The target is an HAD family phosphatase from Verrucomicrobiota.

Target sequence: MTQRAIVYPTEGFEGLIFDLDGTLIDSMEAHYEAMGQALEEEGGIGLFTKERYSELGGKPAADIVNLLNLENGLSMDARKVCERQHEILEGKVKSFEAIPEVANYAERYRGKIPMAVASAGTSKMVKSSLESVNMLSWFDVVLGSDEVKNGKPSPDIYLEAARRLKVNPGACVVFEDSEAGVCAAQSAGMKVVIVPPKD

Starting minibinder: MSPKDRFQRIVERVVDFLERKGIFKPEYSEEEIEKIKEELRKELGEEYDEDIVDFLLKHPEPLIIELEKRRKRRQ

Backbone model:
């Protein structure tokens, strides 16, 4: 079984910014399941396949609901779906596991280099996820989608992370697993390390 | 026409417009969005849907998917 190797930088940066889901934490299936269940409870049965998740998973949950409503002539309550998806996902947090290679790299720089997490999830969920794997204290800045105007692929979340870390964006390295996140980081003027999906 | 067919029809018309004008790009400023909406309003007439067009210009994934489908059909 051949796994693609991550090329970890050892120099030439002053800040590290990590995506959460699929990068630090093996949680992508849980997110897919939670969103799908929340949508079905609001009448959106069969609307959120793994293929759609792959296409839209970097977007805020409310934007996904709004798209699905427009696309299907529905009027699902985006706030209610998002709240329910959150509740379901919270019930899965204790089963989250760190992605070992990325977590080990982050641990080497803990307390040495300013580090942030920048995630499409809410700040509350990001903090809960990091707490569940005992990594919350590793990061100087933890940002969720609720703290920026525009989500990935907009650079907003990465630019805000760099600002709070007090590091020049050009001196930041971002770890990301998604196309939207890579685009966001590149638009922010940052170097990107791509984390491949699990086999 | 089903809601999905109507949505897809508008996606196709927006892609047609943006490609014909040579102005398709992944992000537009608010000023650009309003100018594009004004022209699309005229071009689409009764098919124009403010909520759908506004969403597509701010969240281009449906437009990108349509462009990819067109590229594959040409191959």
């Amino acid at each position: 079984m051949t796994q693609r190797a991550i090329v970890y930088p050892t120099e030439g940066f002053e800040g590290l910014i990590f995506d959460l889901d699929g990068t630090l934490i093996d949680s992508m299936e849980a997110h897919y399941e939670a969103m799908g269940q929340a949508l079905e409870e609001e009448g959106g049965i069969g609307l959120f396949t793994k293929e759609r998740y792959s296409e839209l998973g970097g977007k805020p949950a409310a934007d996904i609901v709004n798209l699905l409503n427009l696309e299907n002539g529905l009027s699902m309550d985006a706030r209610k779906v998002c709240e329910r998806q959150h509740e379901i996902l919270e019930g899965k947090v204790k089963s989250f596991e760190a992605i070992p290679e990325v977590a080990n790299y982050a641990e080497r720089y803990r307390g040495k280099i300013p580090m942030a997490v920048a995630s499409a999830g809410t700040s509350k969920m990001v903090k809960s996820s990091l707490e569940s794997v005992n990594m919350l204290s590793w990061f100087d800045v933890v940002l969720g989608s609720d703290e920026v105007k525009n989500g990935k692929p907009s650079p907003d979340i990465y630019l805000e992370a760099a600002r709070r870390l007090k590091v020049n964006p050009g001196a930041c390295v971002v770890f990301e697993d998604s196309e939207a996140g890579v685009c966001a980081a590149q638009s922010a003027g940052m170097k990107v390390v791509i984390v491949p999906p699990k086999d | 026409m089903s809601p999905k067919d109507r949505f897809q029809r508008i996606v196709e018309r927006v892609v047609d417009f943006l490609e014909r004008k040579g102005i398709f790009k992944p992000e537009y400023s608010e000023e650009e969005i309003e100018k594009i909406k004004e022209e699309l309003r005229k071009e689409l007439g009764e098919e124009y849907d403010e909520d759908i067009v506004d969403f597509l210009l701010k969240h281009p994934e449906p437009l990108i998917i349509e462009l990819e489908k067109r590229r594959k059909r040409r191959q």

All structures and outcomes here are computed predictions of interface quality, and none has been tested by experiment.

## Candidate 1: P3K/F7V/E61Q

What happens when the binder takes P3K/F7V/E61Q? It scores far below the starting design, which remains the template, the best design so far. In the template, P3 rests against target N72 and G73, F7 covers target L67, L70 and E71, and E61 forms a salt bridge with target K59. The candidate cannot be placed reliably on the target. Lost aromatic bulk and lost charge are both plausible causes, but their effects cannot be separated.

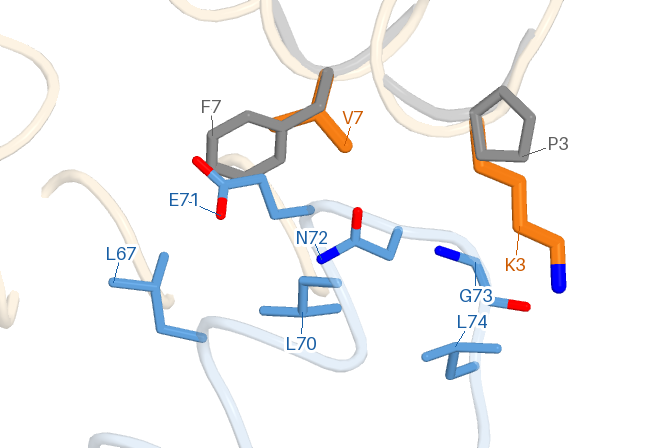
P3K and F7V are overlaid on the template's pose near target L67, L70 and E71 to L74, with old side chains gray, new ones orange and target residues blue. In every panel, a dashed line is a polar contact in that particular model; the text follows the consensus of the predictions, so the two can differ.

## Candidate 2: F7G/E30S/E61Q

How does F7G/E30S/E61Q fare? This candidate falls far below the template, and its position on the target is uncertain. Binder E30, in helix 2, has no steady contact to lose. Glycine, however, removes the helix 1 ring that meets target L67 and L70, while glutamine cannot form a salt bridge with target K59. Suspicion again falls on binder positions 7 and 61, without singling out either.

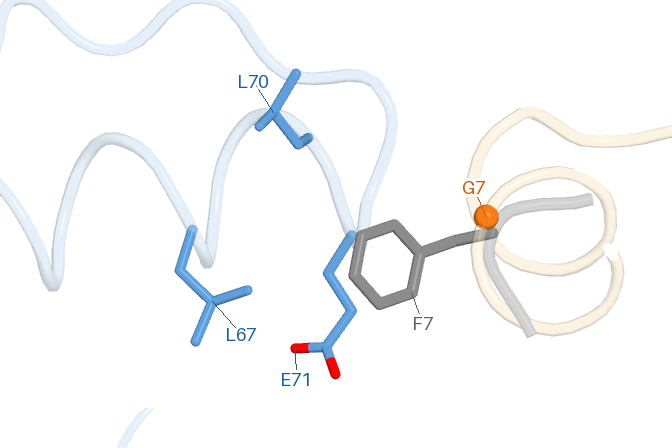
F7G is overlaid on the template's pose beside target L67, L70 and E71.

## Candidate 3: H59Y

What does H59Y do in the binder loop before helix 4? It scores below the template. Histidine donates or accepts hydrogen bonds, and here it forms one with target K59 while touching target D63. Tyrosine keeps only the D63 contact, so the missing hydrogen bond is the likely cost.

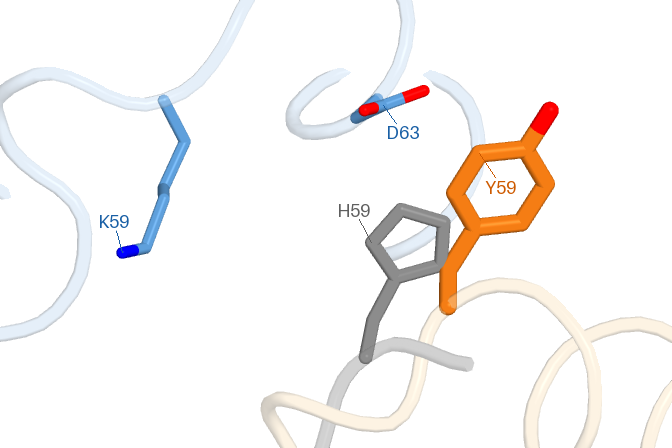
H59Y is shown with target K59 and D63.

## Candidate 4: P62L

How does P62L affect helix 4 of the binder? The candidate scores above the template and replaces it. Proline touches target L67, and leucine holds that contact while also reaching target K59. A larger nonpolar side chain probably fills the space beside L67 better.

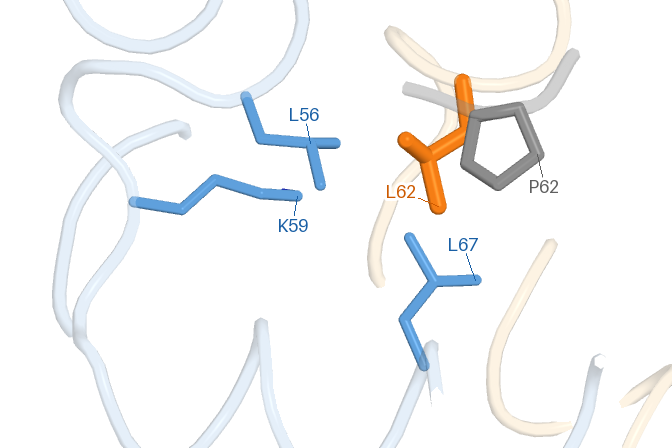
P62L is shown near target L56, K59 and L67, with the old binder overlaid on the new pose.

## Candidate 5: F55H

Can F55H serve in binder helix 3? The result is far below the template. Phenylalanine lies against target N66, L67 and L70, whereas histidine leaves the binder without a dependable placement. Its smaller, more polar ring is probably a poor partner for the leucines.

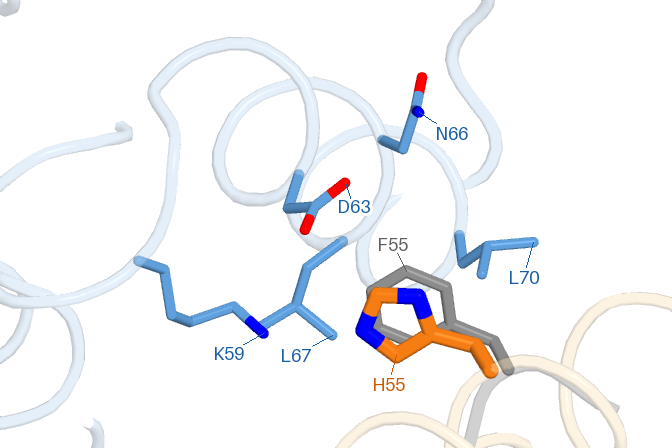
F55H is shown with target K59, D63, N66, L67 and L70.

## Candidate 6: I52Y

What about I52Y, one turn earlier in that helix? It scores far below the template. Binder I52 makes a nonpolar contact with target L70, and with tyrosine the model finds no convincing arrangement of the complex. The long ring may not fit where a compact side chain does.

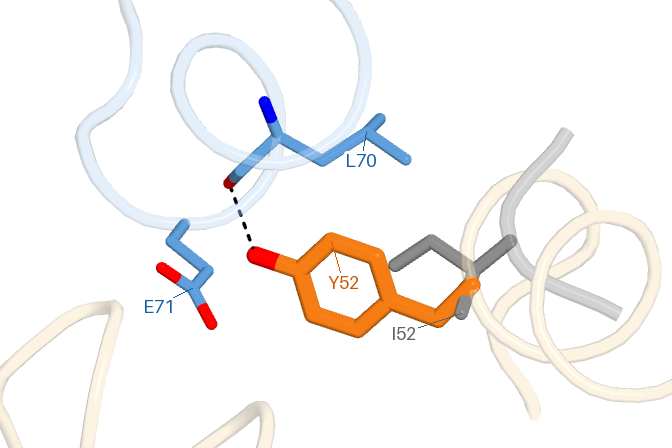
I52Y is shown beside target L70 and E71.

## Candidate 7: P3N

Does P3N matter at the start of binder helix 1? It scores level with the template and is not kept. Proline touches target N72 and G73. Asparagine stays against N72 and hydrogen bonds to its backbone, but loses G73. The exchange appears roughly even.

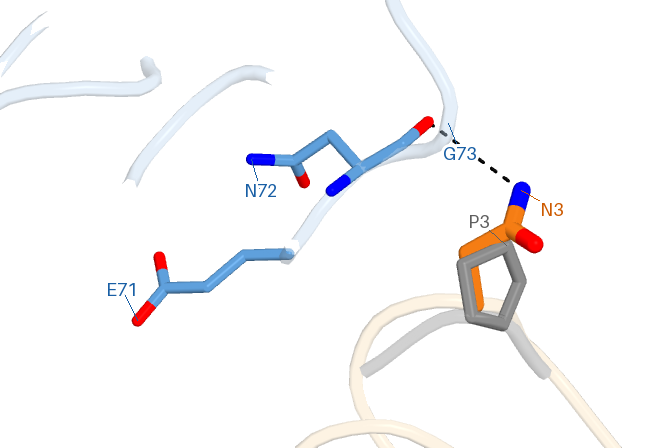
P3N is shown near target E71, N72 and G73.

## Candidate 8: F55N

Where does F55N leave the binder? It lands far below the template. Asparagine still touches target L70 but gives up the contacts phenylalanine makes with target N66 and L67. Together with F55H, this suggests that the site needs a broad hydrophobic face.

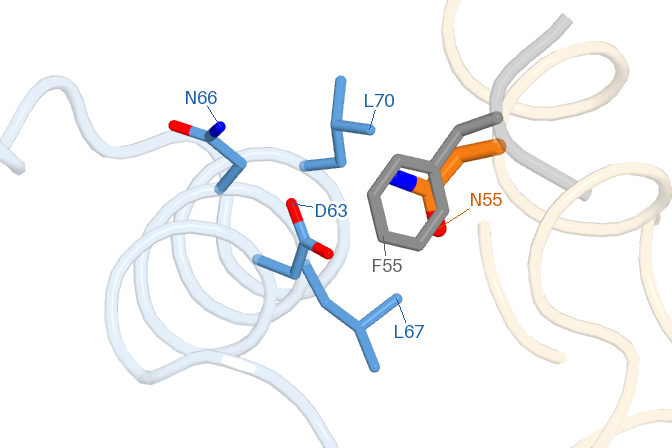
F55N is shown with target D63, N66, L67 and L70.

## Candidate 9: I52T/E68R/K72P

What is the net effect of I52T/E68R/K72P? The score is about unchanged, and the template stays. Binder T52 only grazes target L70, which isoleucine contacts steadily. In helix 4, E68 sits near the like charge of target E179, and arginine turns that pairing into a salt bridge. Binder E61 also gains contact with target E179 and A180, while binder position 72 has no lasting contact before or after. Better charge matching may be offset by weaker packing or by proline disturbing the helix.

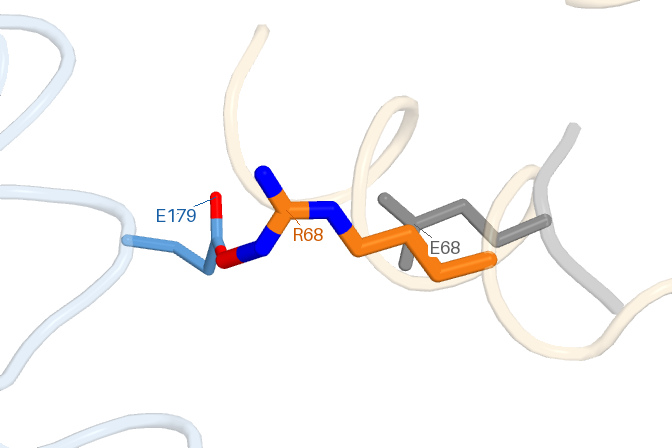
E68R is shown with target E179.

## Candidate 10: D5E/E61D/E68R

How does D5E/E61D/E68R compare? It scores above the template, and all three substitutions carry forward. Binder position 5 stays clear of the target. The shorter D61 preserves the salt bridge to target K59 and the contact with P153, and adds target E179 and A180. Binder R68 again replaces repulsion with a salt bridge to E179.

A binder loop also joins in, with P26 meeting target C183 and Q186, and E27 meeting target S187. The gain may come from this wider, better matched interface, though no substitution can be credited alone.

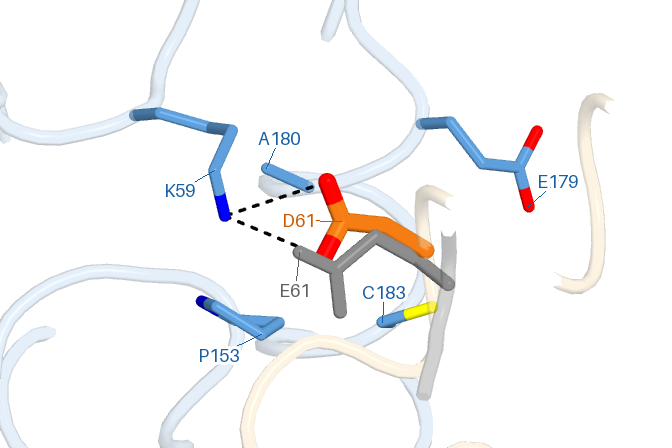
E61D is shown among target K59, P153, E179, A180 and C183.

## Candidate 11: E27Y

What does E27Y change in that binder loop? The candidate comes out above the template and takes its place. Glutamate touches target P155 and S187, while tyrosine leaves S187 and lies along target P153, S154 and P155. Aromatic rings often stack well against proline, which may explain the gain. Binder P3 also picks up contact with target G73.

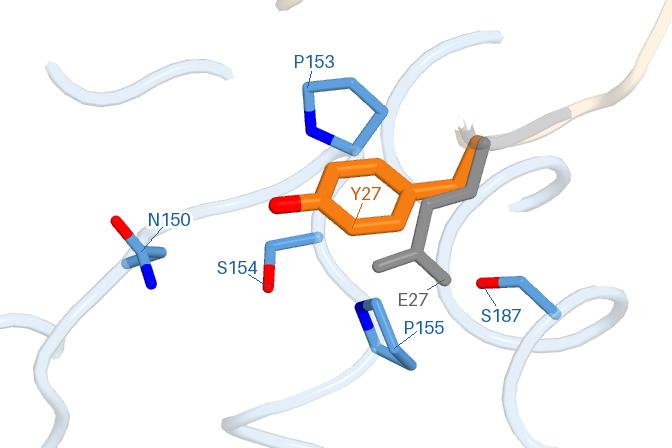
E27Y is shown near target N150, P153, S154, P155 and S187.

## Candidate 12: I64R

What follows from I64R in binder helix 4? It ties with the template and is set aside. Isoleucine touches target E179. Arginine adds a salt bridge to it, a contact with target C183 and a hydrogen bond to target Q186, and binder P26 reaches target S187. The contacts do not explain the tie, although immobilizing a flexible, hydrated side chain can cost what its new bonds return.

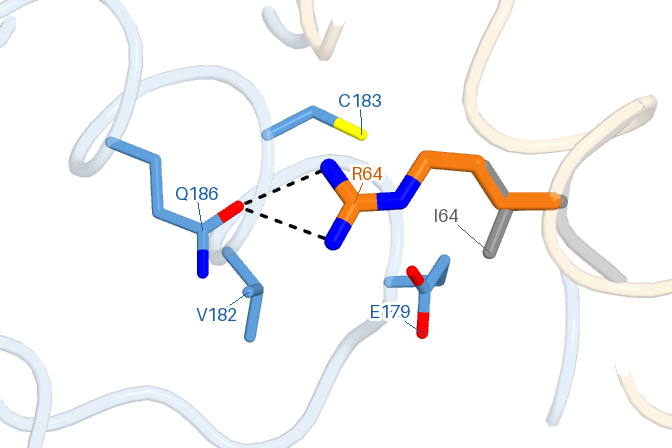
I64R is shown with target E179, V182, C183 and Q186.

## Candidate 13: L62I

Does L62I make a difference to the binder? It scores about the same, so leucine remains. Both side chains touch target L67, suggesting that nonpolar bulk matters more here than where the chain branches.

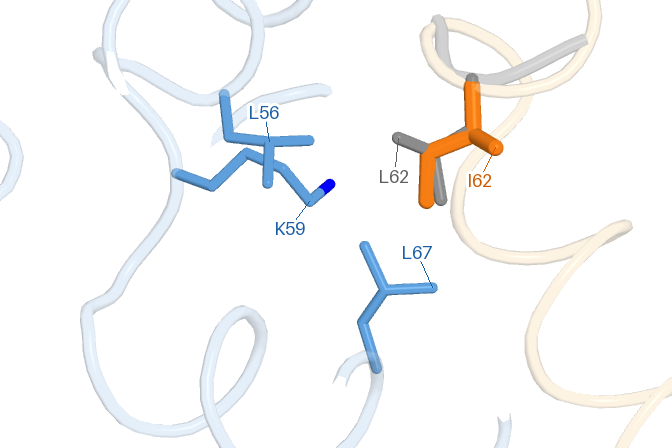
L62I is shown near target L56, K59 and L67.

## Candidate 14: D61Y

How does the binder respond to D61Y? It drops far below the template. Tyrosine hydrogen bonds to target K59 and still touches target P153 and A180, but the salt bridge and the E179 contact disappear. Elsewhere, binder Y27 loses target P153, F55 loses target N66, and I64 loses target E179. The ring probably disturbs the wider fit as well as removing a useful charge.

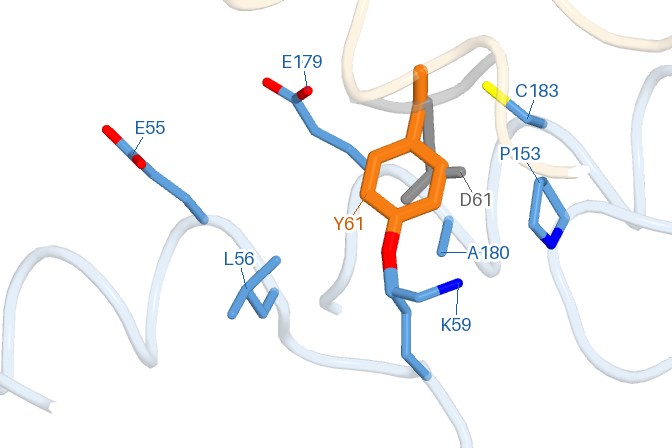
D61Y is shown among target E55, L56, K59, P153, E179, A180 and C183.

## Candidate 15: K4R

What comes of K4R in binder helix 1? The score holds even, and the template stands. Both residues make a backbone-to-backbone hydrogen bond with target E71. Arginine adds a salt bridge to E71 but also approaches the positive charge of target R52, so the effects may cancel.

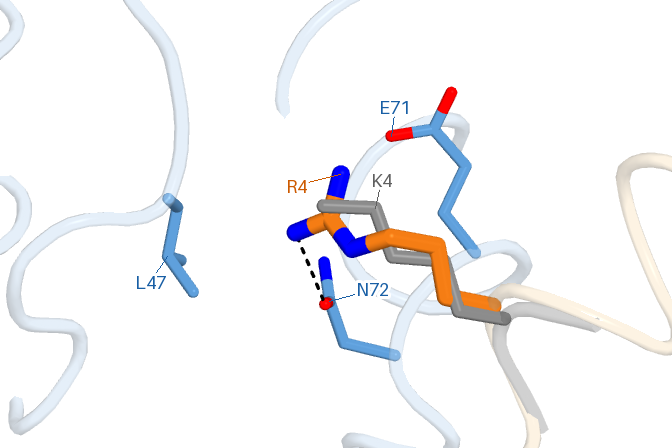
K4R is shown near target L47, E71 and N72.

## The resulting design

The best design overall is candidate 11, carrying D5E/E27Y/E61D/P62L/E68R. It scores far above the starting design, and its interface is predicted with confidence.

Final sequence: MSPKERFQRIVERVVDFLERKGIFKPYYSEEEIEKIKEELRKELGEEYDEDIVDFLLKHPDLLIIELRKRRKRRQ

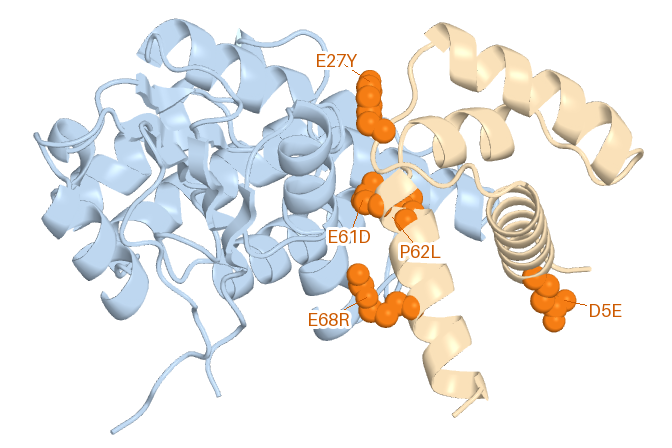
The final complex has the target in pale blue, the binder in pale orange and the side chains that differ from the start as orange spheres.

## What this target wants

The predictions favor hydrophobic cover over target L67 and L70, supplied by binder F7, I52, F55 and L62. Position 55 does best with phenylalanine, position 52 with something compact, and position 62 with leucine or isoleucine. Keeping F7 is prudent, although it is never changed alone. At the other side of the site, tyrosine at binder position 27 is favored against target P153 to P155, with binder P26 beside target C183 and Q186.

Around these patches, the predictions favor matched polar partners. Binder H59 and a small acidic D61 engage target K59, binder R68 pairs with target E179, and binder K69 pairs with target E55. The evidence for D61 and R68 comes from combined substitutions.

The changes to avoid are smaller polar residues at binder position 55 and tyrosine at 52, 59 or 61. Extra polar bonds at binder positions 3, 4 and 64 are tolerated but bring no predicted gain.